Reshaping a two-helix minibinder against an IS200-like transposase

The starting design was a 65-residue minibinder with two helices lying against its target, a transposase IS200-like domain-containing protein from Marinifilaceae. Every structure and outcome here came from computation, and none from experiment.

The target sequence was: MKNRKSVRKPNHDYSEPGWYFITISTKEKEPFFGNIVDGEVQLSAIGKQAEKFWRNIAIYNKHVELGEFVIMPDHIHGIIGIVANRSDLAPGNRKDVAVGDYKDVALQRPYDTIKNQHMSSIAPKSGSLSVVIRSYKSALTKWCRQNGYFLFDWLPRFHDRIIRDQSEFDRIEEYIRKNPERYHTVRT

The binder began as: LEDLRRMLADLLDDIAEVAGEVKDMLESGDYEEEDLRDTSDFLGRLIDTYPDVYEFYEEQKAKEQ

Predicted starting complex, target first:
Amino acid sequence: MKNRKSVRKPNHDYSEPGWYFITISTKEKEPFFGNIVDGEVQLSAIGKQAEKFWRNIAIYNKHVELGEFVIMPDHIHGIIGIVANRSDLAPGNRKDVAVGDYKDVALQRPYDTIKNQHMSSIAPKSGSLSVVIRSYKSALTKWCRQNGYFLFDWLPRFHDRIIRDQSEFDRIEEYIRKNPERYHTVRT
Amino acid sequence: LEDLRRMLADLLDDIAEVAGEVKDMLESGDYEEEDLRDTSDFLGRLIDTYPDVYEFYEEQKAKEQ
Repeated sequence: MKNRKSVRKPNHDYSEPGWYFITISTKEKEPFFGNIVDGEVQLSAIGKQAEKFWRNIAIYNKHVELGEFVIMPDHIHGIIGIVANRSDLAPGNRKDVAVGDYKDVALQRPYDTIKNQHMSSIAPKSGSLSVVIRSYKSALTKWCRQNGYFLFDWLPRFHDRIIRDQSEFDRIEEYIRKNPERYHTVRT
Repeated sequence: LEDLRRMLADLLDDIAEVAGEVKDMLESGDYEEEDLRDTSDFLGRLIDTYPDVYEFYEEQKAKEQ
């Protein structure tokens, strides 16, 4: 079977339970969310709202857990965990992420939490990752229009990769945390 | 560093996949102009991401020295 990363319309893809590394971008790289000053992001009004709505994803989606994220001037990086629904209780799903607990208790981060809840948590309407991201983008766009930010727009689609193990998870977290510092350094 | 090399390789796979989508649209001629533009812009964003992830890889490699 070929890779399921086809970029077809979202209603054709079902997202497997697990942790995903997500990138979404603004139209034409417009820095709607703010700017970088001395290696730190200074959020605009739109950027502050983008941050608030990102944190709300897990509040309004009980099958979602949040990891590290960053609001950059023209894009967002984030880690999103999808908890299995009833149709995903097949034994095979557990084997994809169920290599056992990693031994470090300090790593009871979202990755560990989702793995521990994998077989016991069934959302009535488990949404795919595409649905979660589309709802987020739509909510921010609506807020922008209601508040006079009529030029705000997203680049359609988003980039995602499932996170395969704890090592990748830790690397992605560090990548996200260092994004503001590296952005300033590289782009000068 | 195996994990970071894997991340770089995965990004290149994603770039190639989206580039193939654009190529297929151009060869067939059966596409909406908005879809071609959106897919091309998305390809461009993935391509722009590669040097950023590569610089992160180089930073991490240097720390292991």

On the binder's first helix, D10 and D14 formed salt bridges with the target's R161, and M7 rested on the target's I172. On its second helix, F42 lay across target residues R157, F158 and H159, while D52, V53 and F56 gathered around the target's Y175. Each step altered the best design so far, which we will call the parent.

We began with F to Y at position 42, R to G at 45 and E to M at 59. This form was predicted to grip the target less tightly, and was set aside. The tyrosine lost phenylalanine's contact with the target's H159, and glycine, having no side chain, gave up arginine's hold on the target's S25 and L155. Methionine settled against the target's R182, apparently without making up the difference.

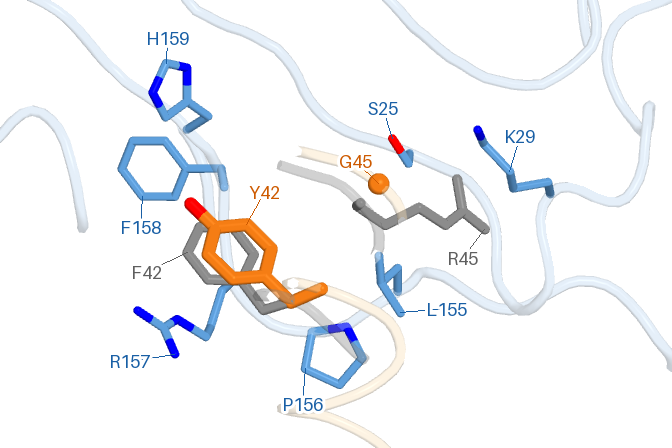
F to Y at 42 and R to G at 45, with old side chains gray, new ones orange, and target residues including S25, L155 and H159 blue. Throughout, dashed lines are the polar contacts of just the one model drawn; the text counts only contacts that most of the models share.

Swapping in R to W at position 6 and D to Y at 52 left a far weaker predicted binder. In the parent, R6 paired with the target's D165 and E168, and D52 with its R182. Trading those charges for bulky rings may have been costly, but the variant could not be placed reliably, so its contacts were unknown.

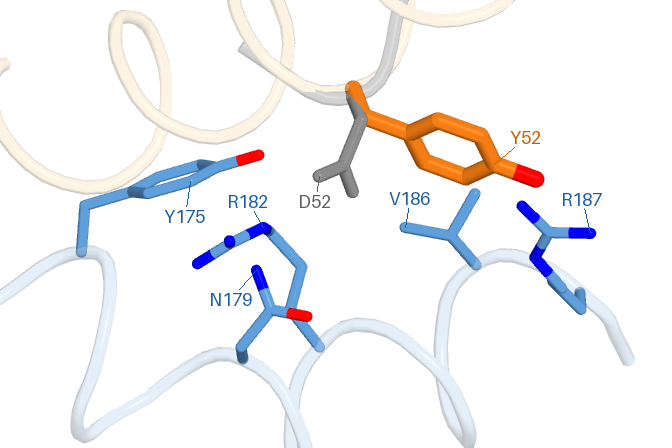
D to Y at 52, overlaid on the parent's pose near target Y175 and R182.

With D to E at position 41, binding was likely to be far better, and this became the parent. Aspartate had simply leaned on the target's L155. Glutamate, one carbon longer, kept that contact and hydrogen-bonded to the backbone of the target's E28. A helical turn away, the binder's R45 gave up its hydrogen bond to target S25 and its contact with L155, and engaged target D74 through both backbone and charge. The extra reach plausibly let both side chains fasten onto these loops.

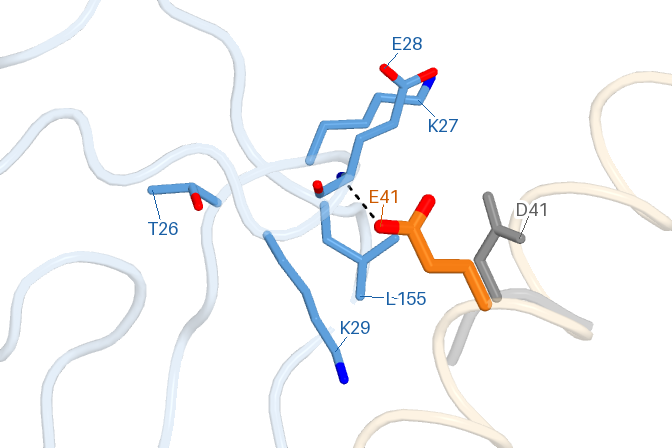
D to E at 41, beside target K27, E28 and L155.

Next came E to D at position 17, E to F at 21 and R to G at 45, a form predicted to grip far less tightly. Aspartate found a salt bridge to the target's K9, while phenylalanine exchanged one with the target's R157 for contact with its V7. Glycine abandoned the target's S25, T26, K29 and D74, and the binder's E41 lost its backbone hydrogen bond. Releasing those loops was a likely contributor.

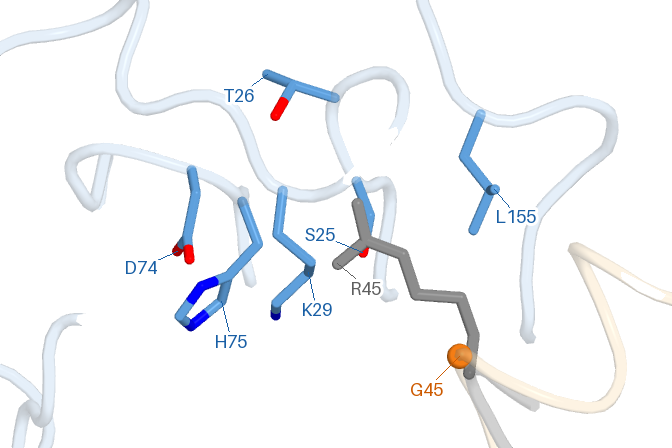
R to G at 45, near target S25, T26, K29 and D74.

Introducing F to I at position 42 and E to D at 55 made a much weaker binder in the prediction. Isoleucine still met the target's L155 and R157 but no longer its F158 and H159, suggesting that a short, branched side chain could not span what the ring had covered. The shorter acid at 55 also drew back from the target's R182.

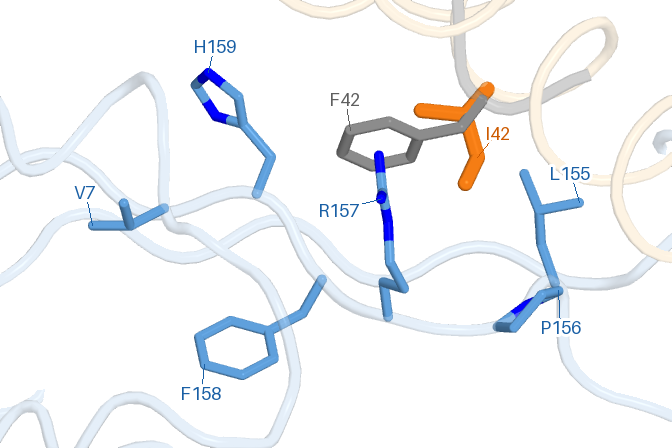
F to I at 42, against target L155, R157, F158 and H159.

When M to I at position 7 and V to M at 53 were made, binding was expected to be better, and both were carried forward. Position 7 still lay against the target's E168 and I172, and position 53 against its Y175. A snugger hydrophobic fit was possible, but the unchanged partners did not explain the gain.

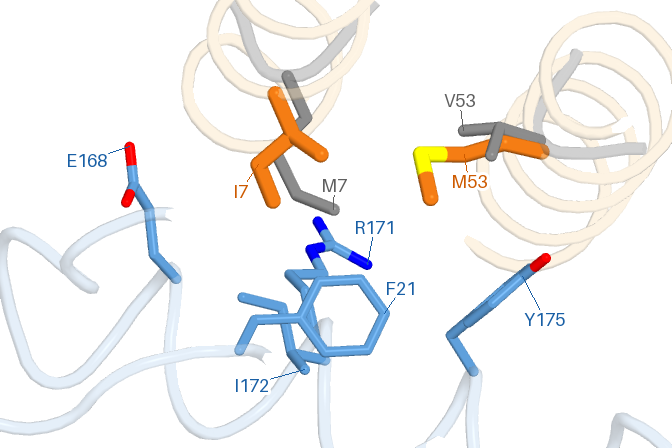
M to I at 7 and V to M at 53, among target F21, E168, I172 and Y175.

The form with L to M at position 1, T to N at 39 and T to L at 49 was predicted to grip more tightly, and became the parent. Asparagine's longer, polar side chain hydrogen-bonded to the target's R157, which threonine had only grazed. Leucine brushed the target's T23, H77 and H159 as well as Y175, while position 1 stayed at the fringe of the target's R171. No single substitution could be given the credit.

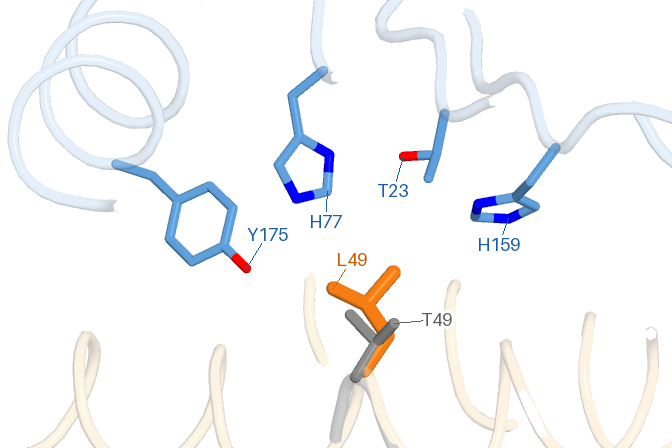
T to L at 49, facing target T23, H77, H159 and Y175.

Swapping in N to E at position 39, R to K at 45 and M to V at 53 weakened predicted binding greatly. Glutamate made a salt bridge with the target's R157. Lysine kept the positive charge but lost the bonds to the target's T26 and D74, perhaps because it lacks arginine's broad fan of hydrogen-bond donors. Valine touched only the target's Y175, whereas methionine in this parent also reached its F21.

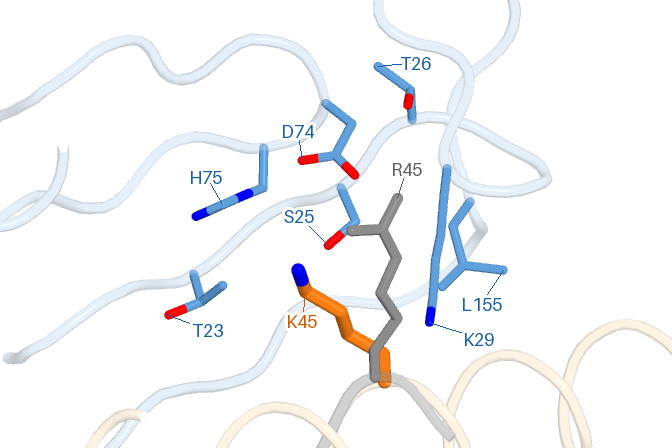
R to K at 45, near target S25, T26, D74 and L155.

With N to S at position 39 and F to S at 56, binding was likely to be far poorer. Serine at 39 dropped the hydrogen bond to the target's R157. The ring at 56 had nestled among the target's R171, E174, Y175 and R182, and serine retained only Y175. The binder's Q60 made new contacts nearby, but these seemingly could not replace what was lost.

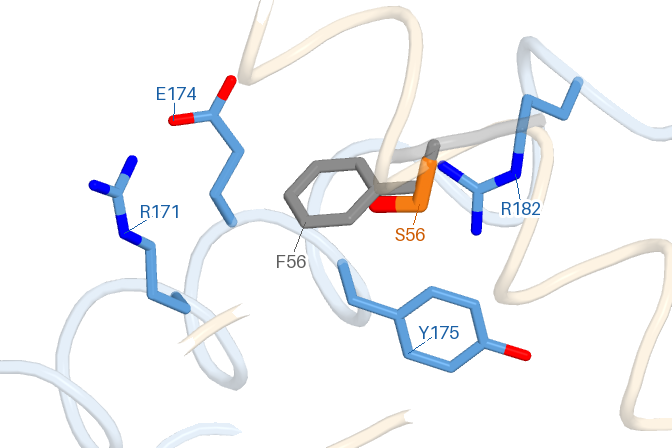
F to S at 56, among target R171, E174, Y175 and R182.

Another step combined L to F at position 11, E to S at 59 and Q to Y at 60, and its modelled grip was much looser. Phenylalanine pressed on the target's H159, and serine lost a faint touch on its R182. Tyrosine lay against the target's R171 and E174 but gave up glutamine's hydrogen bond to R171. Elsewhere, binder E34 parted from target K27, and binder R45 from the backbone of target T26. The added packing may not have repaid the lost polar bonds.

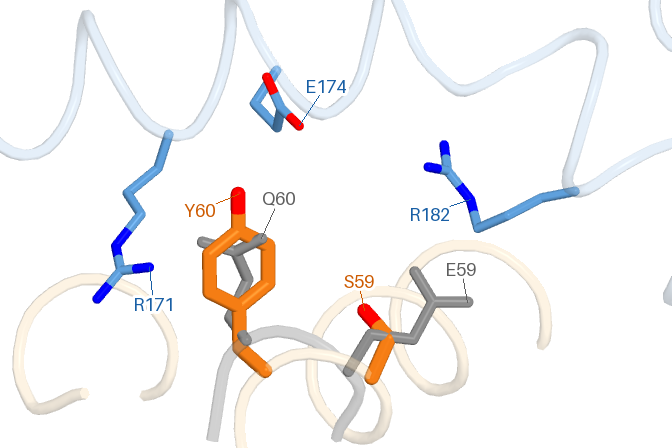
Q to Y at 60 and E to S at 59, beside target R171, E174 and R182.

Putting in E to S at position 17 left a binder predicted to be about equally good, and the parent was kept. Neither side chain made a lasting contact with the target, which probably explained the indifference.

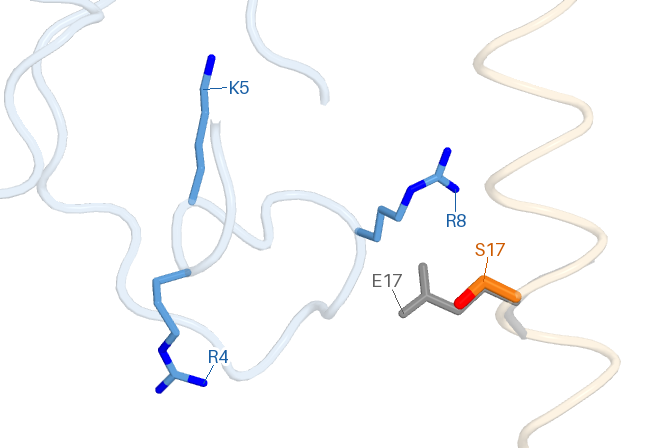
E to S at 17, with target R4, K5 and R8.

When R to M at position 6, E to I at 34 and E to D at 59 were made, binding was expected to be far poorer. The first two removed charges that had paired with the target's D165 and E168, and with its K27, respectively. No trustworthy placement emerged, as in the earlier step that replaced the binder's R6. That cast suspicion on losing this arginine, though it was never changed alone.

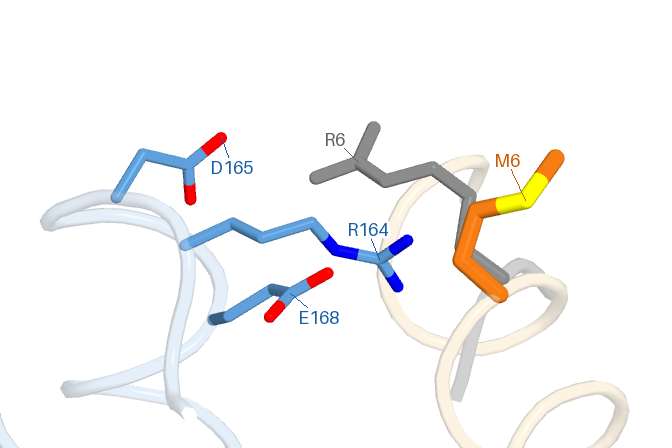
R to M at 6, overlaid on the parent's pose near target R164, D165 and E168.

The form with only R to H at position 45 was predicted to grip less tightly. Histidine sat against the target's S25 and L155, as lysine had, without the backbone hydrogen bonds to T26 and D74 or the salt bridge to D74. Here the loss could be assigned to one position, where histidine, shorter and mostly uncharged, presumably could not do arginine's work.

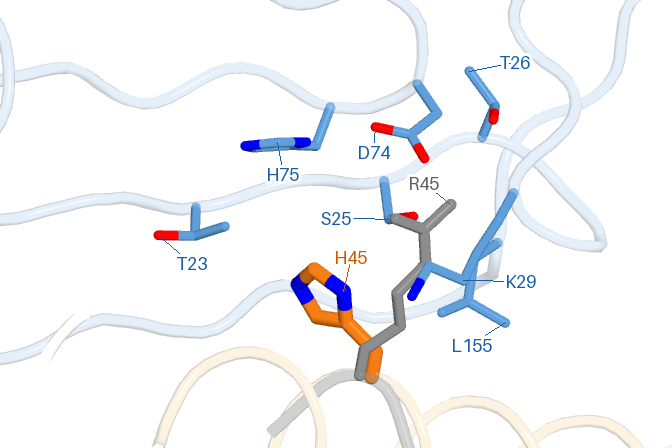
R to H at 45, near target S25, T26, D74 and L155.

Swapping in D to N at position 48 left predicted binding about the same, and the parent stayed. The neutral amide gave up a salt bridge to the target's K29 and only skimmed that lysine, suggesting that this charge pair contributed little.

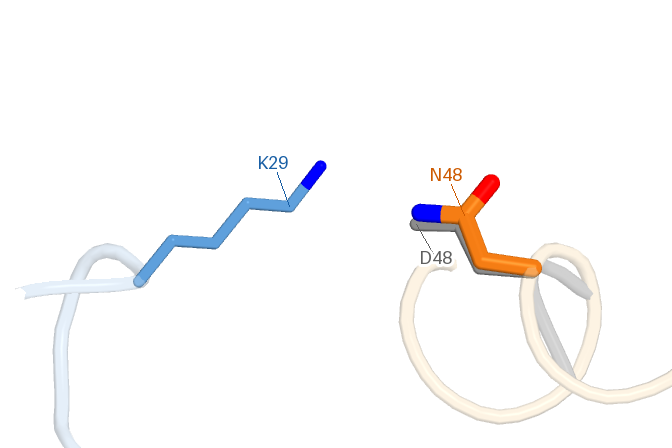
D to N at 48, beside target K29.

With D to E at position 10 and E to W at 59, binding was likely to be poorer. Glutamate kept the salt bridges to the target's R161 and R164, and remained near the like charge of its E168. Tryptophan lay against the target's K178, while the binder's E55 lost contact with target R182. These modest shifts offered no clear explanation.

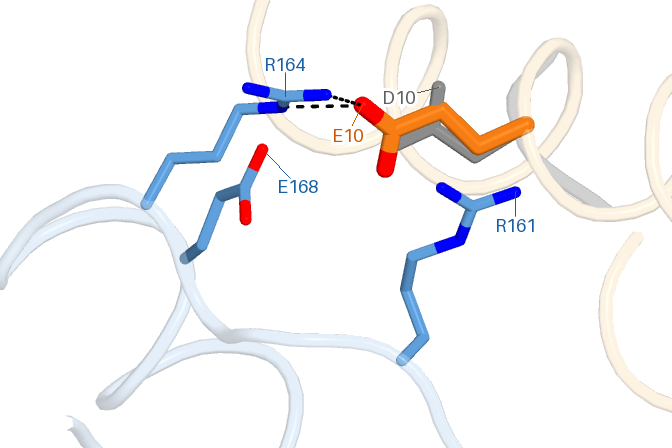
D to E at 10, among target R161, R164 and E168.

The form pairing D to E at position 10 with F to L at 56 was predicted to grip far less tightly. Glutamate again kept its salt bridges. Leucine held the target's Y175 and R182 but not its R171 and E174. The binder's I7 slipped off target I172, and its D52 lost the salt bridge to target R182, which paired with binder E55 and E59 instead. The missing ring was a plausible cause, although the longer acid at 10 may have shared the blame.

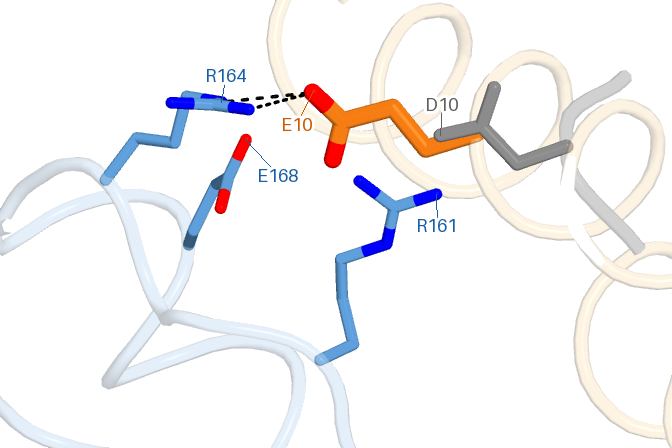
D to E at 10, shown with target R161, R164 and E168.

The best design overall was the parent established in the seventh step, predicted to bind far better than the start. It carried L to M at position 1, M to I at 7, T to N at 39, D to E at 41, T to L at 49 and V to M at 53.

Its sequence was: MEDLRRILADLLDDIAEVAGEVKDMLESGDYEEEDLRDNSEFLGRLIDLYPDMYEFYEEQKAKEQ

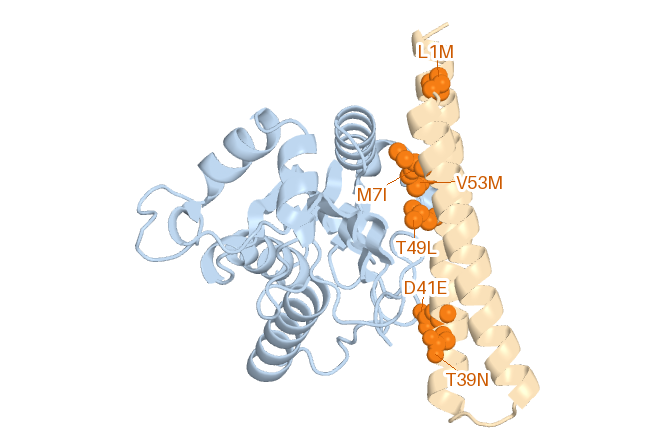
The whole final complex, with the target pale blue, the binder pale orange and side chains that differ from the start as orange spheres.

So what did this target want? The predictions most clearly favored long, charged side chains that could reach the backbone of its loops: glutamate at binder position 41 and arginine at 45, each supported by a lone substitution. Combined substitutions pointed, less directly, to phenylalanine at 42 across the target's L155 to H159, and at 56 beside its Y175. They also favored isoleucine at 7 with methionine at 53, and a set that included hydrogen-bonding asparagine at 39 and leucine at 49. Around these, the preferred design matched charges, with binder R6 facing target D165 and E168, and binder D10 and D14 facing target R161.

Binder positions 17 and 48 each tolerated a neutral replacement. The predictions argued against replacing arginine at 45, even with another basic residue, and against shrinking the rings at 42 and 56. They also disfavored variants that traded polar partners at 6, 21, 34 or 60 for hydrophobic or aromatic bulk.